# A nanobody against a Bradyrhizobium cold shock domain-containing protein

The surface covered by this nanobody was an isoleucine-rich patch of β-strands and a neighbouring loop on a cold shock domain-containing protein from an unclassified Bradyrhizobium. All structures and all effects on binding were computed, not measured.

Target sequence: MNGYGTIETIYRQLGIGVIKKENGEQVIFTAGAVKGGDAGFQDLTEGDKVHYRVFKDQIGSIGIARDVWTKHESK

Starting nanobody: QVQLVESGGGLVQPGGSLRLSCAASRSISNMLLVGWYRQAPGKERESVASHIIIGRIEYADSVKGRFTISRDNAKNTVYLQMNSLKPEDTAVYYCTTRELGGRSNSWGQGTQVTVSS

Folding the sequences together gives this model.
Amino acid sequence: MNGYGTIETIYRQLGIGVIKKENGEQVIFTAGAVKGGDAGFQDLTEGDKVHYRVFKDQIGSIGIARDVWTKHESK
Amino acid sequence: QVQLVESGGGLVQPGGSLRLSCAASRSISNMLLVGWYRQAPGKERESVASHIIIGRIEYADSVKGRFTISRDNAKNTVYLQMNSLKPEDTAVYYCTTRELGGRSNSWGQGTQVTVSS
Repeated sequence: MNGYGTIETIYRQLGIGVIKKENGEQVIFTAGAVKGGDAGFQDLTEGDKVHYRVFKDQIGSIGIARDVWTKHESK
Repeated sequence: QVQLVESGGGLVQPGGSLRLSCAASRSISNMLLVGWYRQAPGKERESVASHIIIGRIEYADSVKGRFTISRDNAKNTVYLQMNSLKPEDTAVYYCTTRELGGRSNSWGQGTQVTVSS
């Protein structure tokens, strides 16, 4: 299931980010889920628009993204 | 895999209190989730309390105001303080964790809580 959202918070020490969906719900991702790995994760900032993929995986009420990428990434 | 061992269950009268403990075999400070589930006879396993890594704590509606999840990262231990216990709280209580980057939860073997006159 693909989604689109905005980076709400980056917890750099933990290697975790939070995406806010249009409906106000949150999705969590780890640095390893980001295209480009750690380098791609470090390039993300709050307010960035991102695409993500979720496979119906959750922690509590919060979904987990498995792939996260920006609209501007090329091949 | 993280190994989890629950303790602190037992028999208690209605209105009483118990504190459950869950000892983890490695650090819990970077777990995506630490939490408690329970399963009563003839019922599906249900979430009781969850402590999510971003600081969010969630409780089942049936336990809000009575149960409190906490953690001691130095001791690799998760707690569930259960107050004002009711017969409906009778169940096997399971500790669970989700590692950072993990695709599935780890589970303990459970501890029995019985609330009966």

Numbering is sequential along each chain and follows no antibody scheme. At the start, binder I53, I54 and L100 covered target Y11, L14, I16, I28 and T30, while binder L32, L33 and I52 gathered around target loop residue I59. Binder R56 and E58 supplied hydrogen bonds, and binder R98 a salt bridge. Each step made substitutions in the baseline, the best nanobody up to that point, and was compared with it.

Step 1. R98->N + L100->R, in CDR3, was predicted to be strongly deleterious. R98 had formed the salt bridge with target D57, and L100 had rested on target I16 and T30. The variant could not be placed reliably on the target. Losing the charge pair was a plausible cause, but the substitutions were not tested separately.

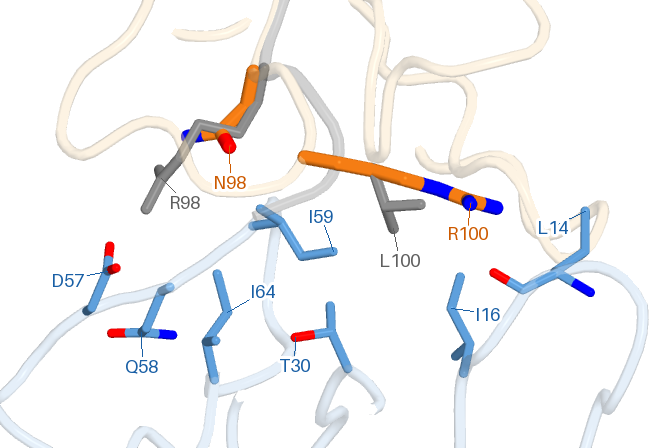
R98->N + L100->R overlaid on the baseline pose near target I16, T30 and D57, with old side chains gray, new ones orange and target residues blue. Only one of the repeated predictions is pictured each time, with dashes for its possible hydrogen bonds; the text goes by what most predictions agree on, which may be fewer bonds.

Step 2. The prediction for E58->N + G101->S was deleterious. In CDR2, N58 kept a hydrogen bond to target S61 but lost the bond E58 had made to that residue's backbone. Position 101 had no stable contact in either form. The binder shifted, bringing framework Y37 onto target I59 while L32 and I52 left it, which may have been a poor trade.

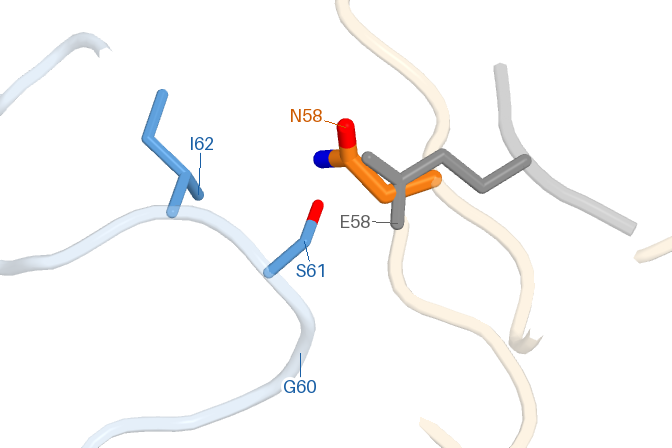
E58->N beside target G60, S61 and I62.

Step 3. L33->V + I52->L was predicted to be strongly deleterious. Both original side chains had contacted target I59, with I52 also reaching target I62, and no dependable binding mode remained. Since both replacements were hydrophobic, side-chain shape appeared to matter at one or both positions.

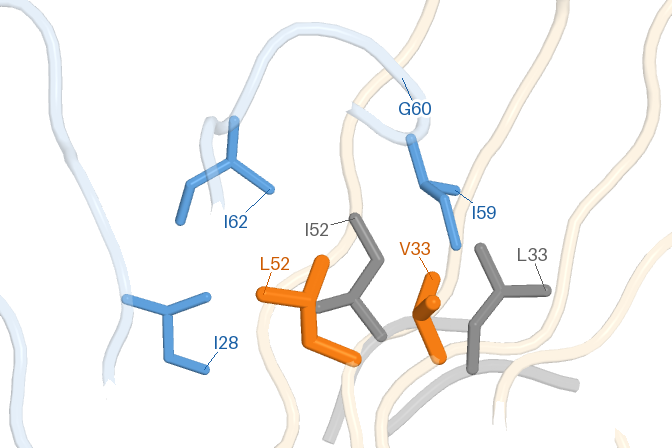
L33->V + I52->L near target I28, I59 and I62.

Step 4. R98->E + L100->H came out as strongly deleterious in the prediction, with no well-defined complex. Glutamate would face target D57 with a like charge, and histidine replaced the leucine on target I16 and T30. As in step 1, removal of R98 was a suspect but was not isolated.

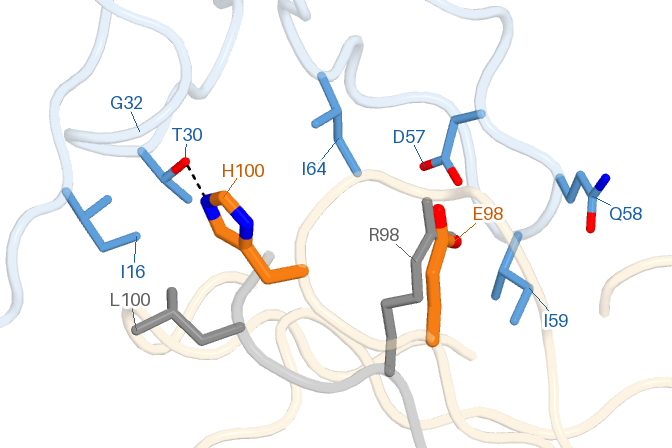
R98->E + L100->H near target I16, T30 and D57.

Step 5. The single substitution I52->G was predicted to be deleterious. It removed the side chain lying against target I59 and I62, and the binder's placement became uncertain. Lost nonpolar surface and a looser CDR2 were both reasonable explanations.

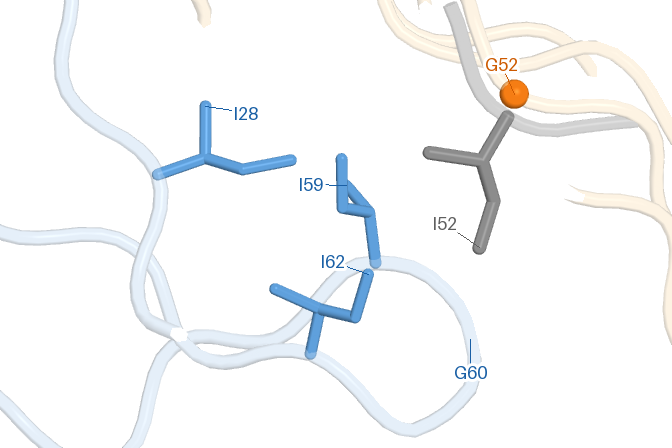
I52->G superimposed on the baseline pose, with target I28, I59 and I62.

Step 6. I52->P + E58->N was predicted to be strongly beneficial and became the baseline. P52 lay against target I28 and I62, where isoleucine had met I59 and I62, and N58 hydrogen-bonded to target Q26 as well as S61. The binder settled differently: L32 moved from target I59 to I16 and T30, and L33 gained target I62, while I53 left target L14 and I54 left target I28. Proline may have stiffened CDR2 while keeping it nonpolar. N58 had also appeared in step 2, so its value may depend on its partner, and neither substitution could be credited alone.

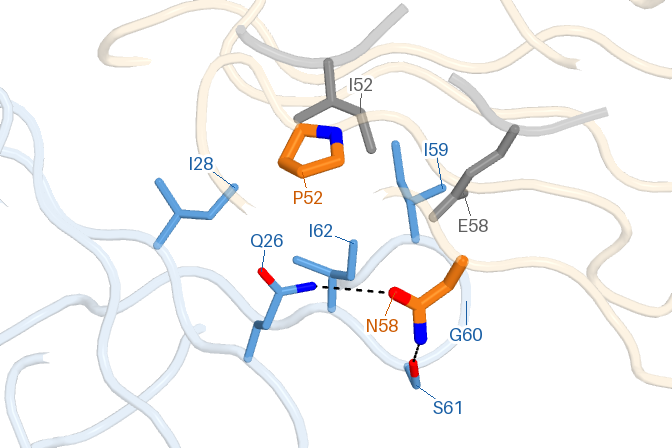
I52->P + E58->N among target Q26, I28, S61 and I62.

Step 7. P52->G + G55->D had a strongly deleterious predicted effect. P52 had covered target I28 and I62, G55 had only grazed target V18 and Q26, and the variant found no reliable placement. Glycine at 52 again removed packing, and aspartate at 55 may have added charge where there was little room.

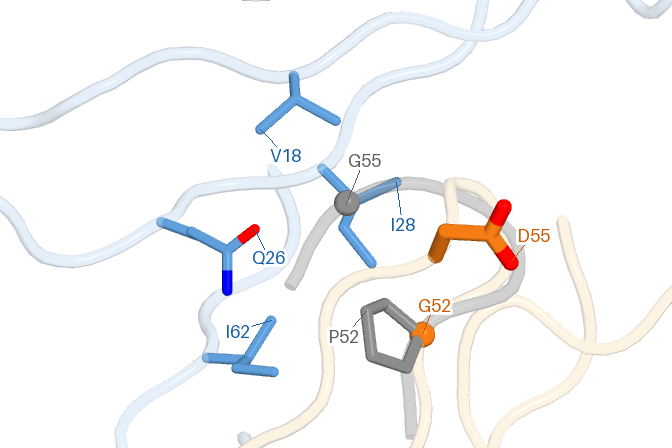
P52->G + G55->D overlaid on the baseline pose beside target V18, Q26, I28 and I62.

Step 8. I54->H + N105->H was predicted to be strongly deleterious. I54 had nestled against target Y11, I16, G17 and V18, a largely nonpolar site that probably suits histidine poorly. N105, in CDR3, had hydrogen-bonded to target D57 and Q58 and touched target I59. With no trustworthy model of the variant, the loss could not be assigned to either site.

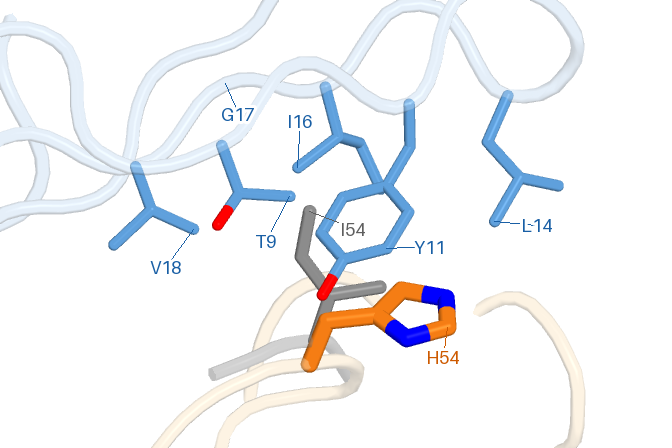
I54->H against target Y11, I16, G17 and V18.

Step 9. On its own, N58->Y was predicted to be deleterious. Tyrosine lay along target G60, S61 and I62 but gave up the hydrogen bonds to target Q26 and S61. This polar edge seemed to favor a compact hydrogen-bonding side chain over added aromatic surface.

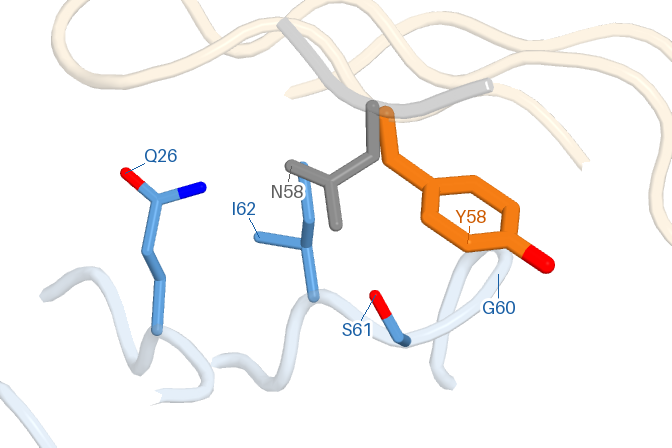
N58->Y with target Q26, G60, S61 and I62.

Step 10. E99->L + L100->R was predicted to be beneficial, and both substitutions were carried forward. L100 had by now only brushed target I16 and T30, whereas R100 packed against them and hydrogen-bonded to the backbone of target L14. Arginine's long stem and polar tip plausibly suited this mixed surface. Position 99 made no stable contact before or after, though removing its negative charge may have contributed.

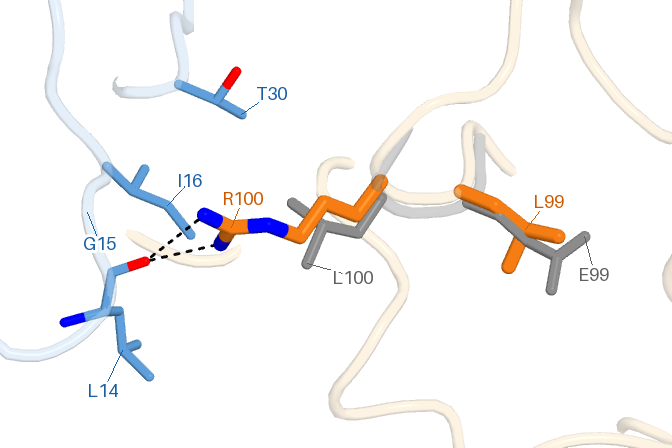
E99->L + L100->R, with target L14, G15, I16 and T30.

Step 11. In CDR1, L32->D + L33->N was predicted to be strongly deleterious. L32 had covered target I16, T30 and I64, and L33 had covered target I28, I59, I62 and I64. No convincing complex remained, probably because charged and polar groups are costly to bury among isoleucines.

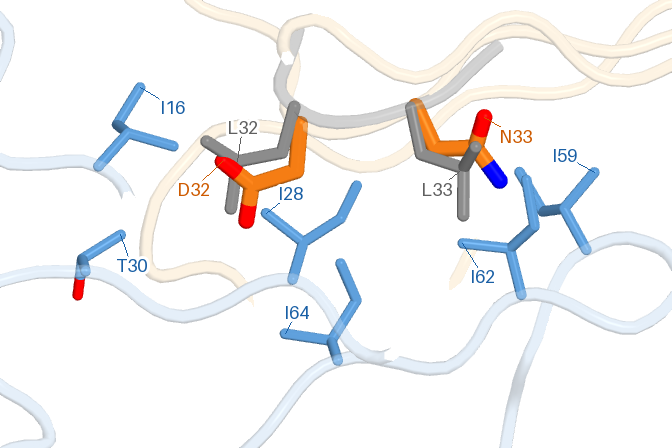
L32->D + L33->N superimposed on the baseline pose amid target I16, I28, I59, I62 and I64.

Step 12. The computed effect of L32->F + G55->L was strongly deleterious, and the binding mode was unresolved. Both substitutions added bulk, at 32 against target I16, T30 and I64, and at 55 beside target V18 and Q26. Crowding at either site could have been responsible, as could the loss of glycine's backbone freedom.

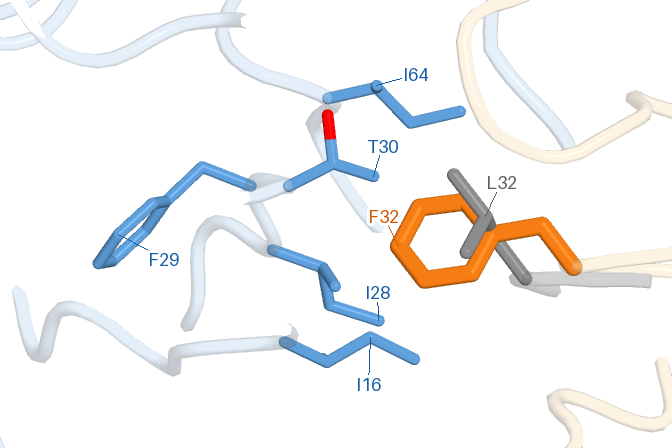
L32->F near target I16, I28, T30 and I64.

Step 13. L32->W + S50->I was predicted to be strongly deleterious. S50, in CDR2, had fitted against target I59 and I62 and hydrogen-bonded to the I59 backbone, which an isoleucine side chain cannot do. Tryptophan may also have overfilled the site held by L32. The variant had no reliable pose to distinguish these explanations.

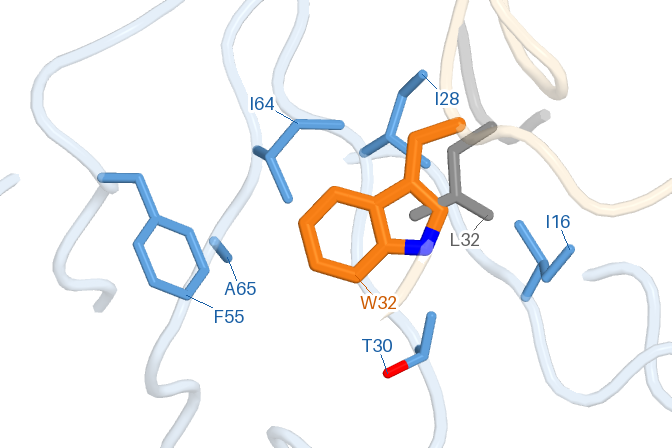
L32->W overlaid on the baseline pose near target I16, T30, F55 and I64.

Step 14. G102->R was predicted to be beneficial and joined the baseline. Like the glycine, R102 made only marginal contact with target F55, so direct packing did not explain the gain. Nearby R100 acquired a hydrogen bond to the backbone of target G15, suggesting an indirect effect on the shape of CDR3.

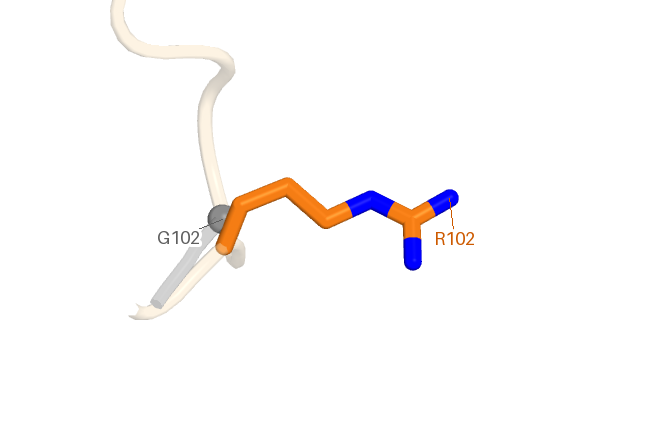
G102->R, with no target residue near enough to be shown.

Step 15. For S50->R, the prediction was strongly deleterious. Arginine lost serine's packing and its hydrogen bond to target I59, and merely skimmed target S61, I62 and G63. Binder R45 and W107 gained contact with target I59, but L33 lost it, L32 left target I16, and Y37 lost its hydrogen bond to the backbone of target G60. The long side chain apparently disturbed the seating of the target loop.

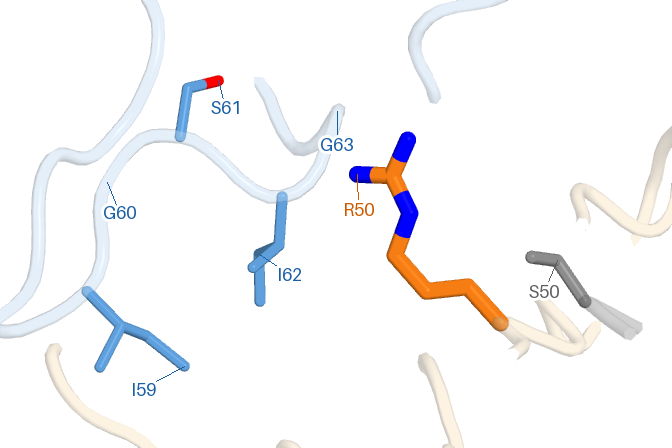
S50->R beside the target loop from I59 to G63.

Step 16. G35->Y + T97->H was predicted to be strongly deleterious. Both small residues had sat at the fringe of target I59, and the variant could not be positioned with confidence. Their light contact may have marked space that this isoleucine needed and that the new rings would fill.

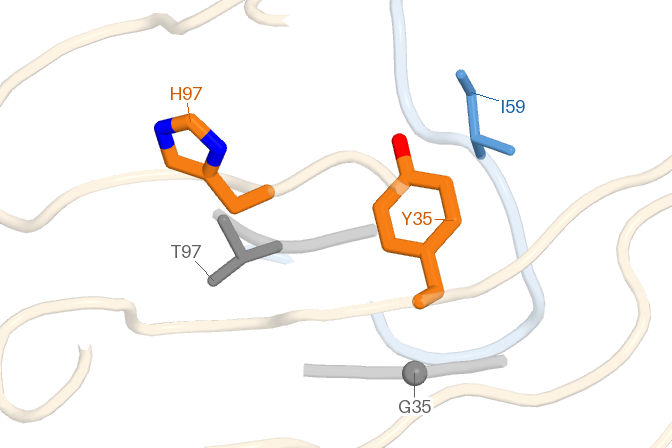
G35->Y + T97->H around target I59.

Step 17. L32->F + S104->G was deleterious by prediction. F32 kept target T30 and I64 but exchanged target I16 for I28, while position 104 stayed at the margin of target D57. I53 regained target L14, but P52 lost target I28, and N105 lost its packing and backbone hydrogen bond with target D57. The ring may have displaced P52, and glycine may have loosened CDR3.

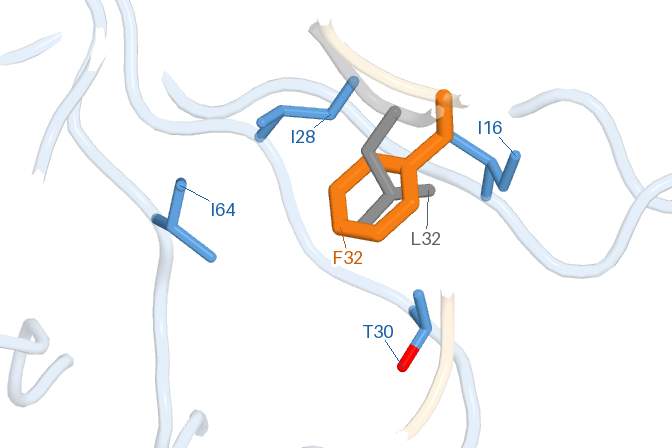
L32->F among target I16, I28, T30 and I64.

Step 18. N105->F was predicted to be strongly deleterious. Phenylalanine lay against target D57, Q58 and I59, but the hydrogen bonds to D57 and Q58 disappeared. R98 also lost its bond to the backbone of target D57, and R100 its contact with target T30. As in step 9, aromatic packing seemed a poor replacement for polar contacts.

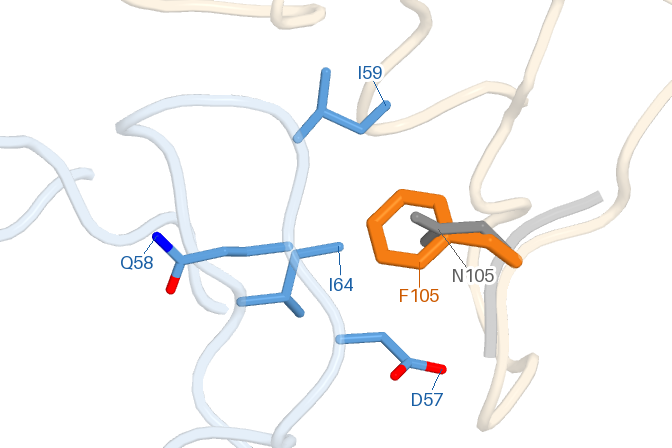
N105->F next to target D57, Q58, I59 and I64.

The best design came from step 14 and carried I52->P + E58->N + E99->L + L100->R + G102->R. Together these substitutions were predicted to be strongly beneficial relative to the start, and the interface was modelled with confidence.

Final nanobody: QVQLVESGGGLVQPGGSLRLSCAASRSISNMLLVGWYRQAPGKERESVASHPIIGRINYADSVKGRFTISRDNAKNTVYLQMNSLKPEDTAVYYCTTRLRGRRSNSWGQGTQVTVSS

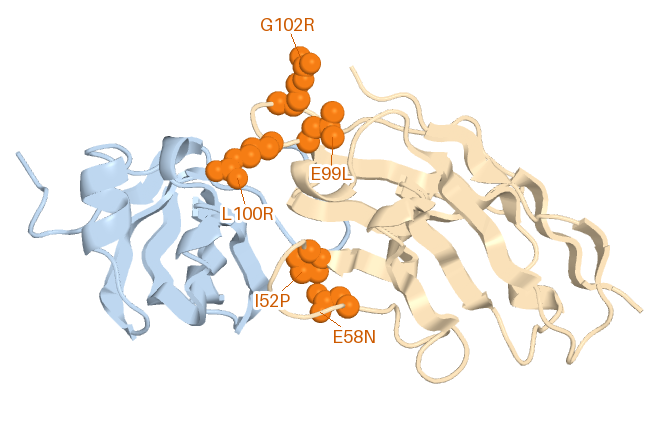
The final complex, with the target pale blue, the binder pale orange and side chains that differ from the start as orange spheres.

The predictions favored an aliphatic core, with binder L32, L33, P52, I53 and I54 spread over target I16, I28, I59, I62 and I64. They also favored hydrogen bonds along the target loop from D57 to S61, supplied by a small serine at binder position 50, asparagines at 58 and 105, Y37 and R98. Arginines served the rim, where binder R100 reached the backbone of target L14 and G15 and the unvaried R56 paired with target E8. Arginine was also preferred to glycine at 102, despite little direct contact. The clearest things to avoid, each tested alone, were glycine at 52, arginine at 50, tyrosine at 58 and phenylalanine at 105. Paired substitutions argued more tentatively against removing R98, putting polar residues at 32, 33 or 54, and enlarging 32, 35, 55 or 97.